# A nanobody against a DUF6527 family protein

Target, a DUF6527 family protein from Bacteroidota: MMKFKHVFMTEIPQDPEQGILYVSIQYKVVVHLCACGCKNKVVTRLSPKDWELTFDGNGITLYPSIGNWNFKCQSHYWVKNNSIIDINDKPKVEKRKKKNFFSFFKLF

Starting nanobody, numbered sequentially along the chain: EVQLVESGGGLVQAGGSLRLSCAASGSISSIFESGWYRQAPGKQRVVVASITSKGTTRYSNSVKGRFTISRDNAKNTVYLQMNSLKPEDTAVYYCWLLTGNNSLYWGQGTQVTVSS

Predicted complex (target, then binder):
Amino acid sequence: MMKFKHVFMTEIPQDPEQGILYVSIQYKVVVHLCACGCKNKVVTRLSPKDWELTFDGNGITLYPSIGNWNFKCQSHYWVKNNSIIDINDKPKVEKRKKKNFFSFFKLF
Amino acid sequence: EVQLVESGGGLVQAGGSLRLSCAASGSISSIFESGWYRQAPGKQRVVVASITSKGTTRYSNSVKGRFTISRDNAKNTVYLQMNSLKPEDTAVYYCWLLTGNNSLYWGQGTQVTVSS
Repeated sequence: MMKFKHVFMTEIPQDPEQGILYVSIQYKVVVHLCACGCKNKVVTRLSPKDWELTFDGNGITLYPSIGNWNFKCQSHYWVKNNSIIDINDKPKVEKRKKKNFFSFFKLF
Repeated sequence: EVQLVESGGGLVQAGGSLRLSCAASGSISSIFESGWYRQAPGKQRVVVASITSKGTTRYSNSVKGRFTISRDNAKNTVYLQMNSLKPEDTAVYYCWLLTGNNSLYWGQGTQVTVSS
């Protein structure tokens, strides 16, 4: 699980660093470089219709997830308490039929 | 402890329609977001659609205007209505579910095959 740093500031750098969430309350945006490492800039607008920012004194949460589906990488992740949760990561797909298929062949 | 059960896949002719369902069982906290991915043979898994707890929907460009994602919170079920199906829509479709307590669940997948 990847973790970004965050910085509150008014003027977001034109050349942001990887691994940093740049938060501008005045301009109502959060900017970062895509968590996949493709270096595309991701801008999340803060509004009732777009993204909600929650800051609990320790970390930044953005709701809903960030879907970079116009990027070649097609990254999709949720930012919770500065951690990146990759939604396109499929950790729990079971291949029981494949294993049972091989076991079945052994019985023949 | 949460299981996702997909249904509604199958074989359909091009131009036809299918409705996929993804029912969540077990004890579920609040659902932040859910949606669908698909994986065609030999290809990378790609997004199809997502829906938030507030009902905001997002679609990939390849399905926009043809597919509709919806959810029934009382039944903990997510639907994908697929209209005007094309052979390029042939894939295994996977549902996913992100809860407010940082848990991500995936379904086992349901096959959709669109013949020309």

All structures and binding outcomes here are computed predictions, and none has been tested by experiment.

## CDR2 and the target's Tyr63 and Ser65

The first mutation is Ser53Asp. Binder Ser53, in CDR2, hydrogen-bonds to target Tyr63 through both backbone and side chain. Built from the starting design, this variant is predicted to be much the stronger binder, and it becomes the parent sequence. Asp53 keeps a side-chain bond to Tyr63. Binder Thr52 and Lys54 add contacts with that tyrosine as Phe32 loses its backbone bond, and framework Tyr37 gains a bond to target Trp69. The benefit may come from the whole loop settling around Tyr63.

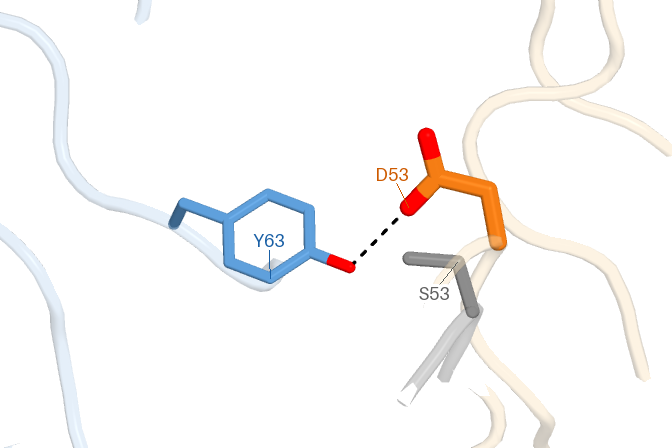
Ser53Asp beside target Tyr63, with the old side chain in gray, the new one in orange and target residues in blue. Throughout, dashed lines are the polar contacts of just the one model drawn; some don't hold up in repeat predictions, and the text doesn't count them.

Arg58Gln replaces a CDR2 arginine that bonds to the backbone and side chain of target Ser65 and rests against Trp69. In the model, this variant should bind far less tightly than the parent sequence. Gln58 still touches Trp69, but both Ser65 bonds vanish and the binder shifts. Glutamine probably lacks arginine's reach and its array of hydrogen-bond donors.

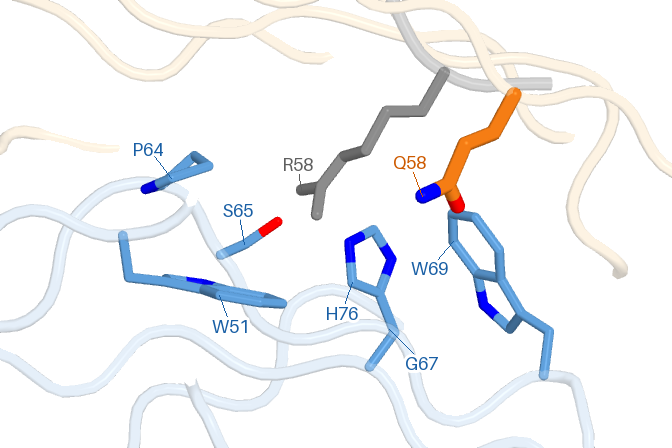
Arg58Gln near target Ser65 and Trp69.

## CDR3 and CDR1 around the target's Trp78

Let's talk about Asn102Ile. In CDR3, Asn102 hydrogen-bonds to target Lys80 and lies against Lys80 and Ile85. The mutation is predicted to hurt binding badly. Ile102 contacts Trp78 and Lys80 but cannot hydrogen-bond through its side chain, and binder Gly100 also loses its backbone bond to Lys80. Hydrophobic contact seems a poor substitute for these polar links.

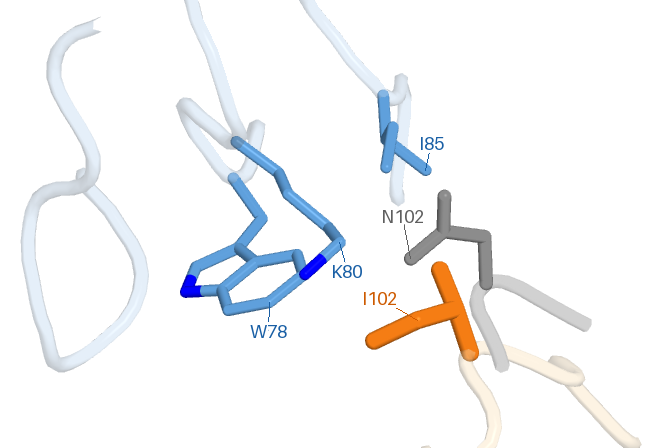
Asn102Ile with target Trp78, Lys80 and Ile85.

Thr99Tyr changes a CDR3 residue that only grazes target Trp78. Incorporating it is expected to reduce affinity. The much larger tyrosine also just brushes Trp78, so the contacts do not explain the loss.

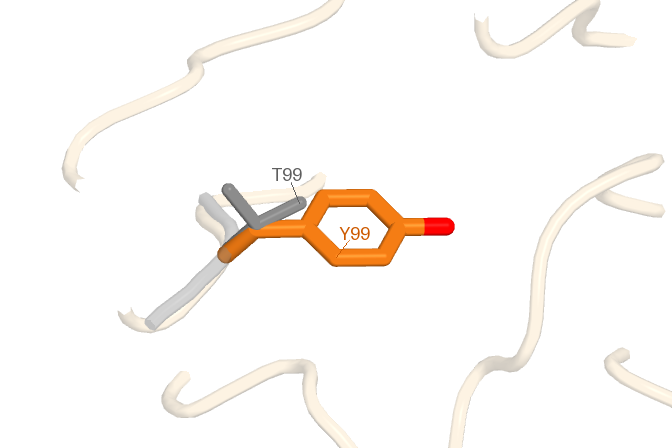
Thr99Tyr, with no target residue near enough to be drawn.

Glu33Tyr replaces a CDR1 glutamate that bonds to the backbone and side chain of target Ser65. This variant is a far weaker predicted binder than the parent sequence. No reliable binding arrangement emerges, so new contacts cannot be assigned. Trading the carboxylate for a bulky ring plausibly removes an anchor.

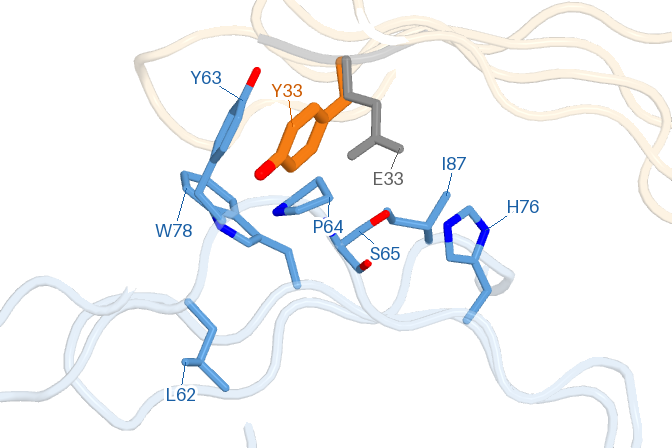
Glu33Tyr among target residues including Ser65, His76 and Trp78.

## Side-chain reach in CDR2

Arg58Leu puts a hydrophobic residue in place of the arginine that spans target Ser65 and Trp69. Built from the parent sequence, the variant is computed to be much the weaker binder. Like glutamine, leucine keeps the Trp69 contact and loses both Ser65 bonds, and the binder moves. Touching the tryptophan is apparently not enough.

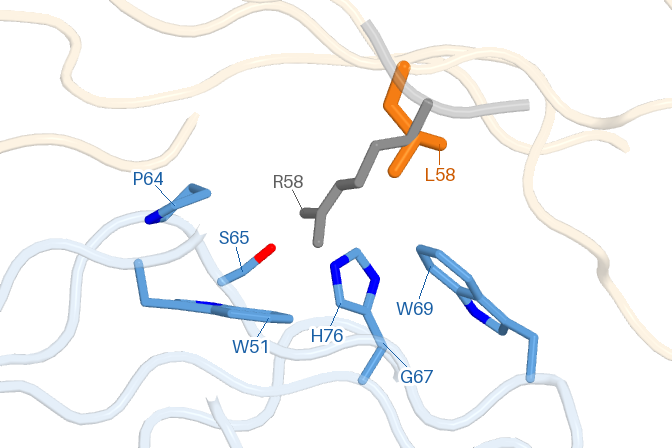
Arg58Leu near target Ser65 and Trp69.

Asp53Glu lengthens the side chain bonded to target Tyr63 by one carbon. The prediction is that this variant should bind less tightly than the parent sequence. Glu53 bonds to Tyr63 only through its backbone, and binder Thr52 loses its own bond there. Since the charge is unchanged, aspartate's advantage likely lies in where it holds its carboxylate.

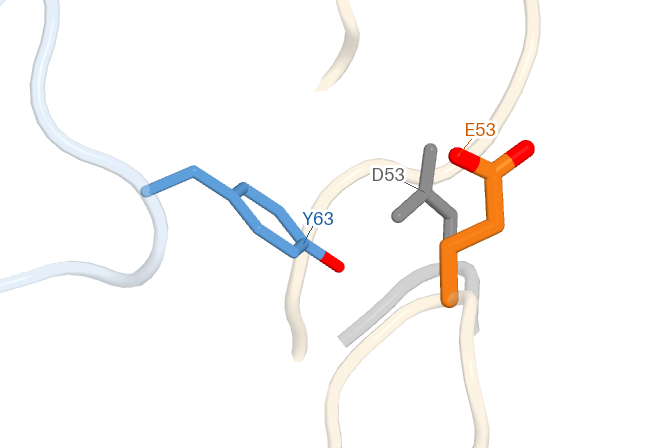
Asp53Glu beside target Tyr63.

## The CDR3 margin

Now consider Thr99Ser, which removes a methyl group from the binder residue skimming target Trp78. It is predicted to hurt binding. Ser99 makes no lasting contact, the binder shifts, and the Gly100 bond to target Lys80 and the Asn102 contact with target Ile85 disappear. With both a larger and a smaller residue faring worse, threonine's branched shape may help support the loop.

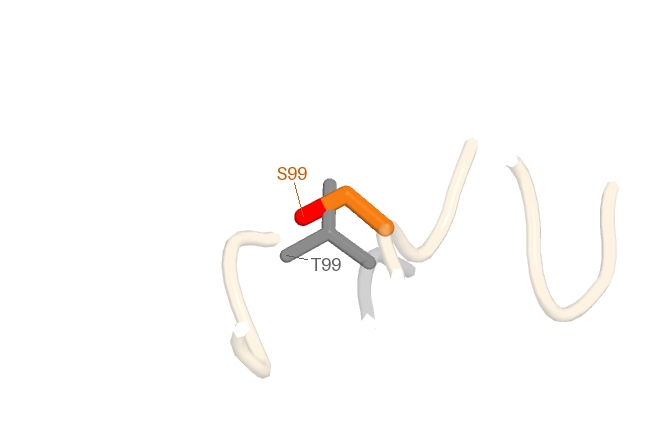
Thr99Ser, with no target residue within drawing range.

## Charged partners: the target's Glu52 and Lys80

Lys54Ile alters a CDR2 lysine that forms a salt bridge with target Glu52, lies against Tyr63 and bonds to it through the backbone. Incorporating this mutation is expected to reduce affinity sharply. Ile54 has no stable contact with the target. A short, uncharged side chain cannot pair with Glu52, which probably accounts for much of the loss.

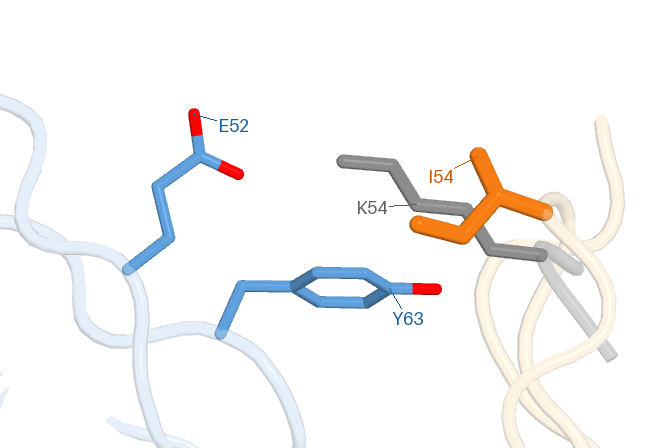
Lys54Ile with target Glu52 and Tyr63.

Lys54His offers a polar ring in place of the same link to Glu52 and Tyr63. This variant is a far weaker binder than the parent sequence in the model. His54 only brushes Tyr63 and forms no salt bridge. Histidine is shorter than lysine and mostly neutral at physiological pH, so length and charge may both matter.

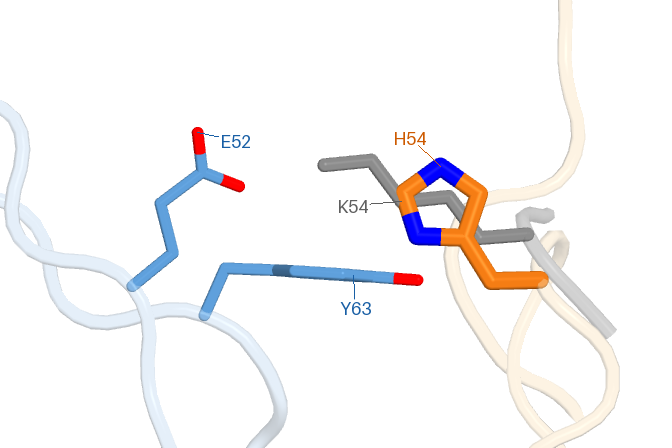
Lys54His with target Glu52 and Tyr63.

Asn102Arg places a long, positive side chain where the CDR3 asparagine meets target Lys80 and Ile85. Made from the parent sequence, this is predicted to be the weaker binder by a wide margin. Arg102 touches only Trp78, and the binder shifts. Repulsion from Lys80 may contribute, but the loss shared with isoleucine is asparagine's bond to Lys80 and its fit against Ile85.

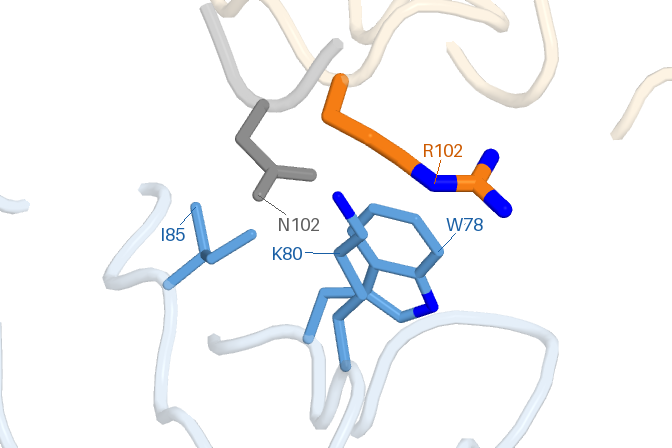
Asn102Arg with target Trp78, Lys80 and Ile85.

Lys54Arg exchanges the binder lysine facing target Glu52 and Tyr63 for another basic residue. This variant should bind more tightly than the parent sequence, according to the prediction, and it is carried forward. Arg54 retains the salt bridge and the packing against Tyr63, though the backbone bond is absent in this model. Framework Gln44 gains a bond to the backbone of target Lys72. Arginine's broad, flat charged group may suit the neighboring acid and aromatic ring better.

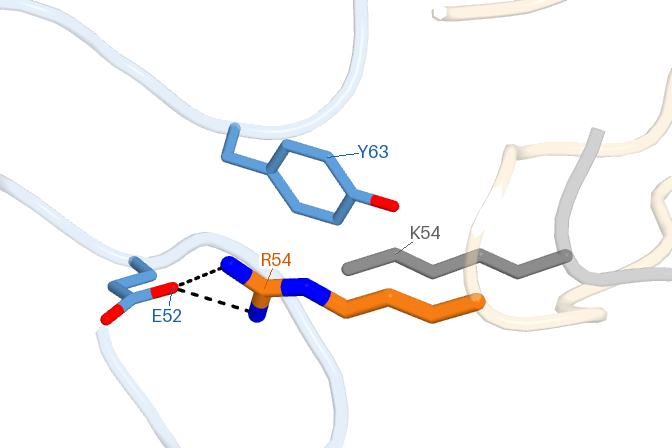
Lys54Arg with target Glu52 and Tyr63.

## The surface from Ser65 to Trp78 and Ile87

Let's turn to Leu98Val, in a parent sequence that now carries Ser53Asp/Lys54Arg. CDR3 Leu98 sits against target Trp78 and Ile87. The mutation is predicted to hurt binding severely. Val98 touches both residues, but the binder moves, and the framework bonds from Tyr37 to target Trp69 and from Gln44 to target Lys72 break. The shorter side chain may reach this hydrophobic patch only at the expense of the fit elsewhere.

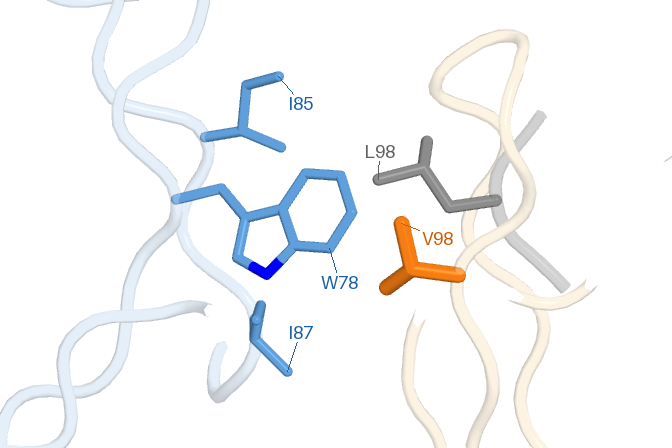
Leu98Val with target Trp78, Ile85 and Ile87.

Phe32Glu puts an acid in place of a CDR1 ring that contacts target Tyr63, Pro64 and Trp78. Incorporating it is expected to boost affinity, and the variant becomes the parent sequence. Glu32 stays against Trp78 and forms a salt bridge with target Lys80. As the binder shifts, its Glu33 gives up the bond to the Ser65 backbone but gains bonds to target His76 and Trp78. These polar links appear to outweigh the lost aromatic packing.

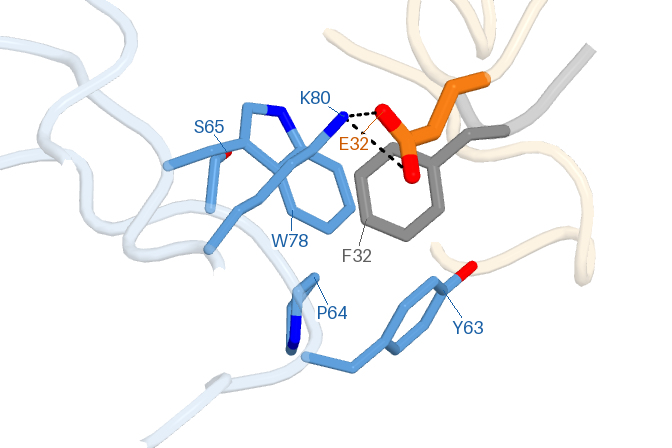
Phe32Glu near target Tyr63, Pro64, Trp78 and Lys80.

Glu33Tyr returns in this new setting, where the binder's glutamate bonds to target Ser65, His76 and Trp78. The variant is a far weaker predicted binder than the parent sequence. Tyr33 contacts Pro64, Ser65, Trp78 and Ile87 and bonds to Ser65, but the His76 and Trp78 bonds are gone. The binder shifts, and its Tyr37, Arg54 and Arg58 each lose a bond. The ring probably disturbs a network that the carboxylate supports.

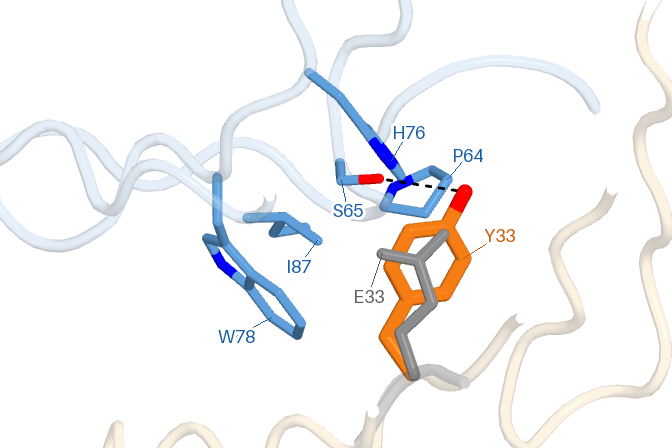
Glu33Tyr with target Pro64, Ser65, His76, Trp78 and Ile87.

Arg58His substitutes a small polar ring for the CDR2 arginine engaging target Ser65 and Trp69. Built from the parent sequence, it is computed to be the weaker binder. His58 keeps the Trp69 contact but neither Ser65 bond, and binder Tyr37 loses its bond to Trp69. Glutamine, leucine and histidine all miss Ser65, suggesting that arginine's value lies in engaging both target residues at once.

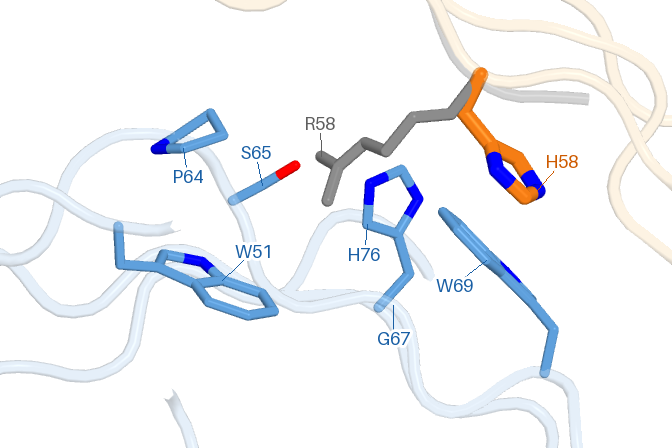
Arg58His near target Ser65 and Trp69.

## What the target asks of a binder

The best design carries Phe32Glu/Ser53Asp/Lys54Arg. It is predicted to bind far better than the starting nanobody, with a confidently modelled interface.

Final sequence: EVQLVESGGGLVQAGGSLRLSCAASGSISSIEESGWYRQAPGKQRVVVASITDRGTTRYSNSVKGRFTISRDNAKNTVYLQMNSLKPEDTAVYYCWLLTGNNSLYWGQGTQVTVSS

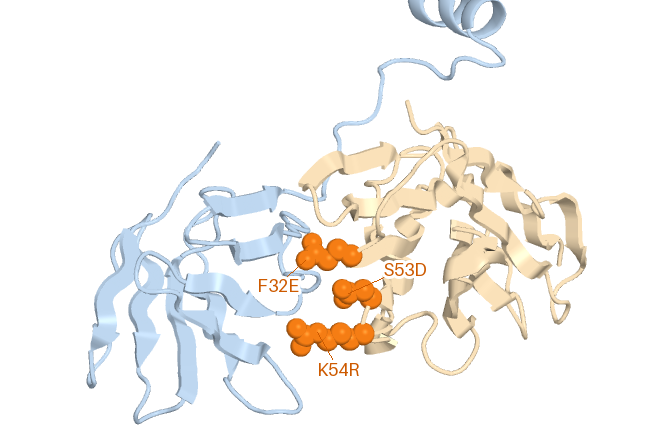
The final complex, with the target in pale blue, the binder in pale orange and side chains that differ from the start as orange spheres.

In CDR2, the predictions favor a short acid, Asp53, bonded to target Tyr63. They also favor a long positive side chain at binder position 54 to pair with target Glu52, with arginine ahead of lysine, and Arg58 to span target Ser65 and Trp69.

In CDR1, they favor two glutamates: Glu32 paired with target Lys80, and Glu33 bonded to target Ser65, His76 and Trp78.

In CDR3, they favor Leu98 against the target's hydrophobic Trp78, Ile85 and Ile87, the small polar Asn102 beside target Lys80, and Thr99 despite its minimal contact. Binder Trp96 and Leu104 also cover target Ile87, and framework Tyr37 bonds to target Trp69 and His76, though these positions were not varied.

The changes to avoid, on these predictions, are removing the charge at binder position 54 or 58, lengthening Asp53, shortening Leu98, resizing Thr99, and putting bulkier side chains in place of Glu33 or Asn102.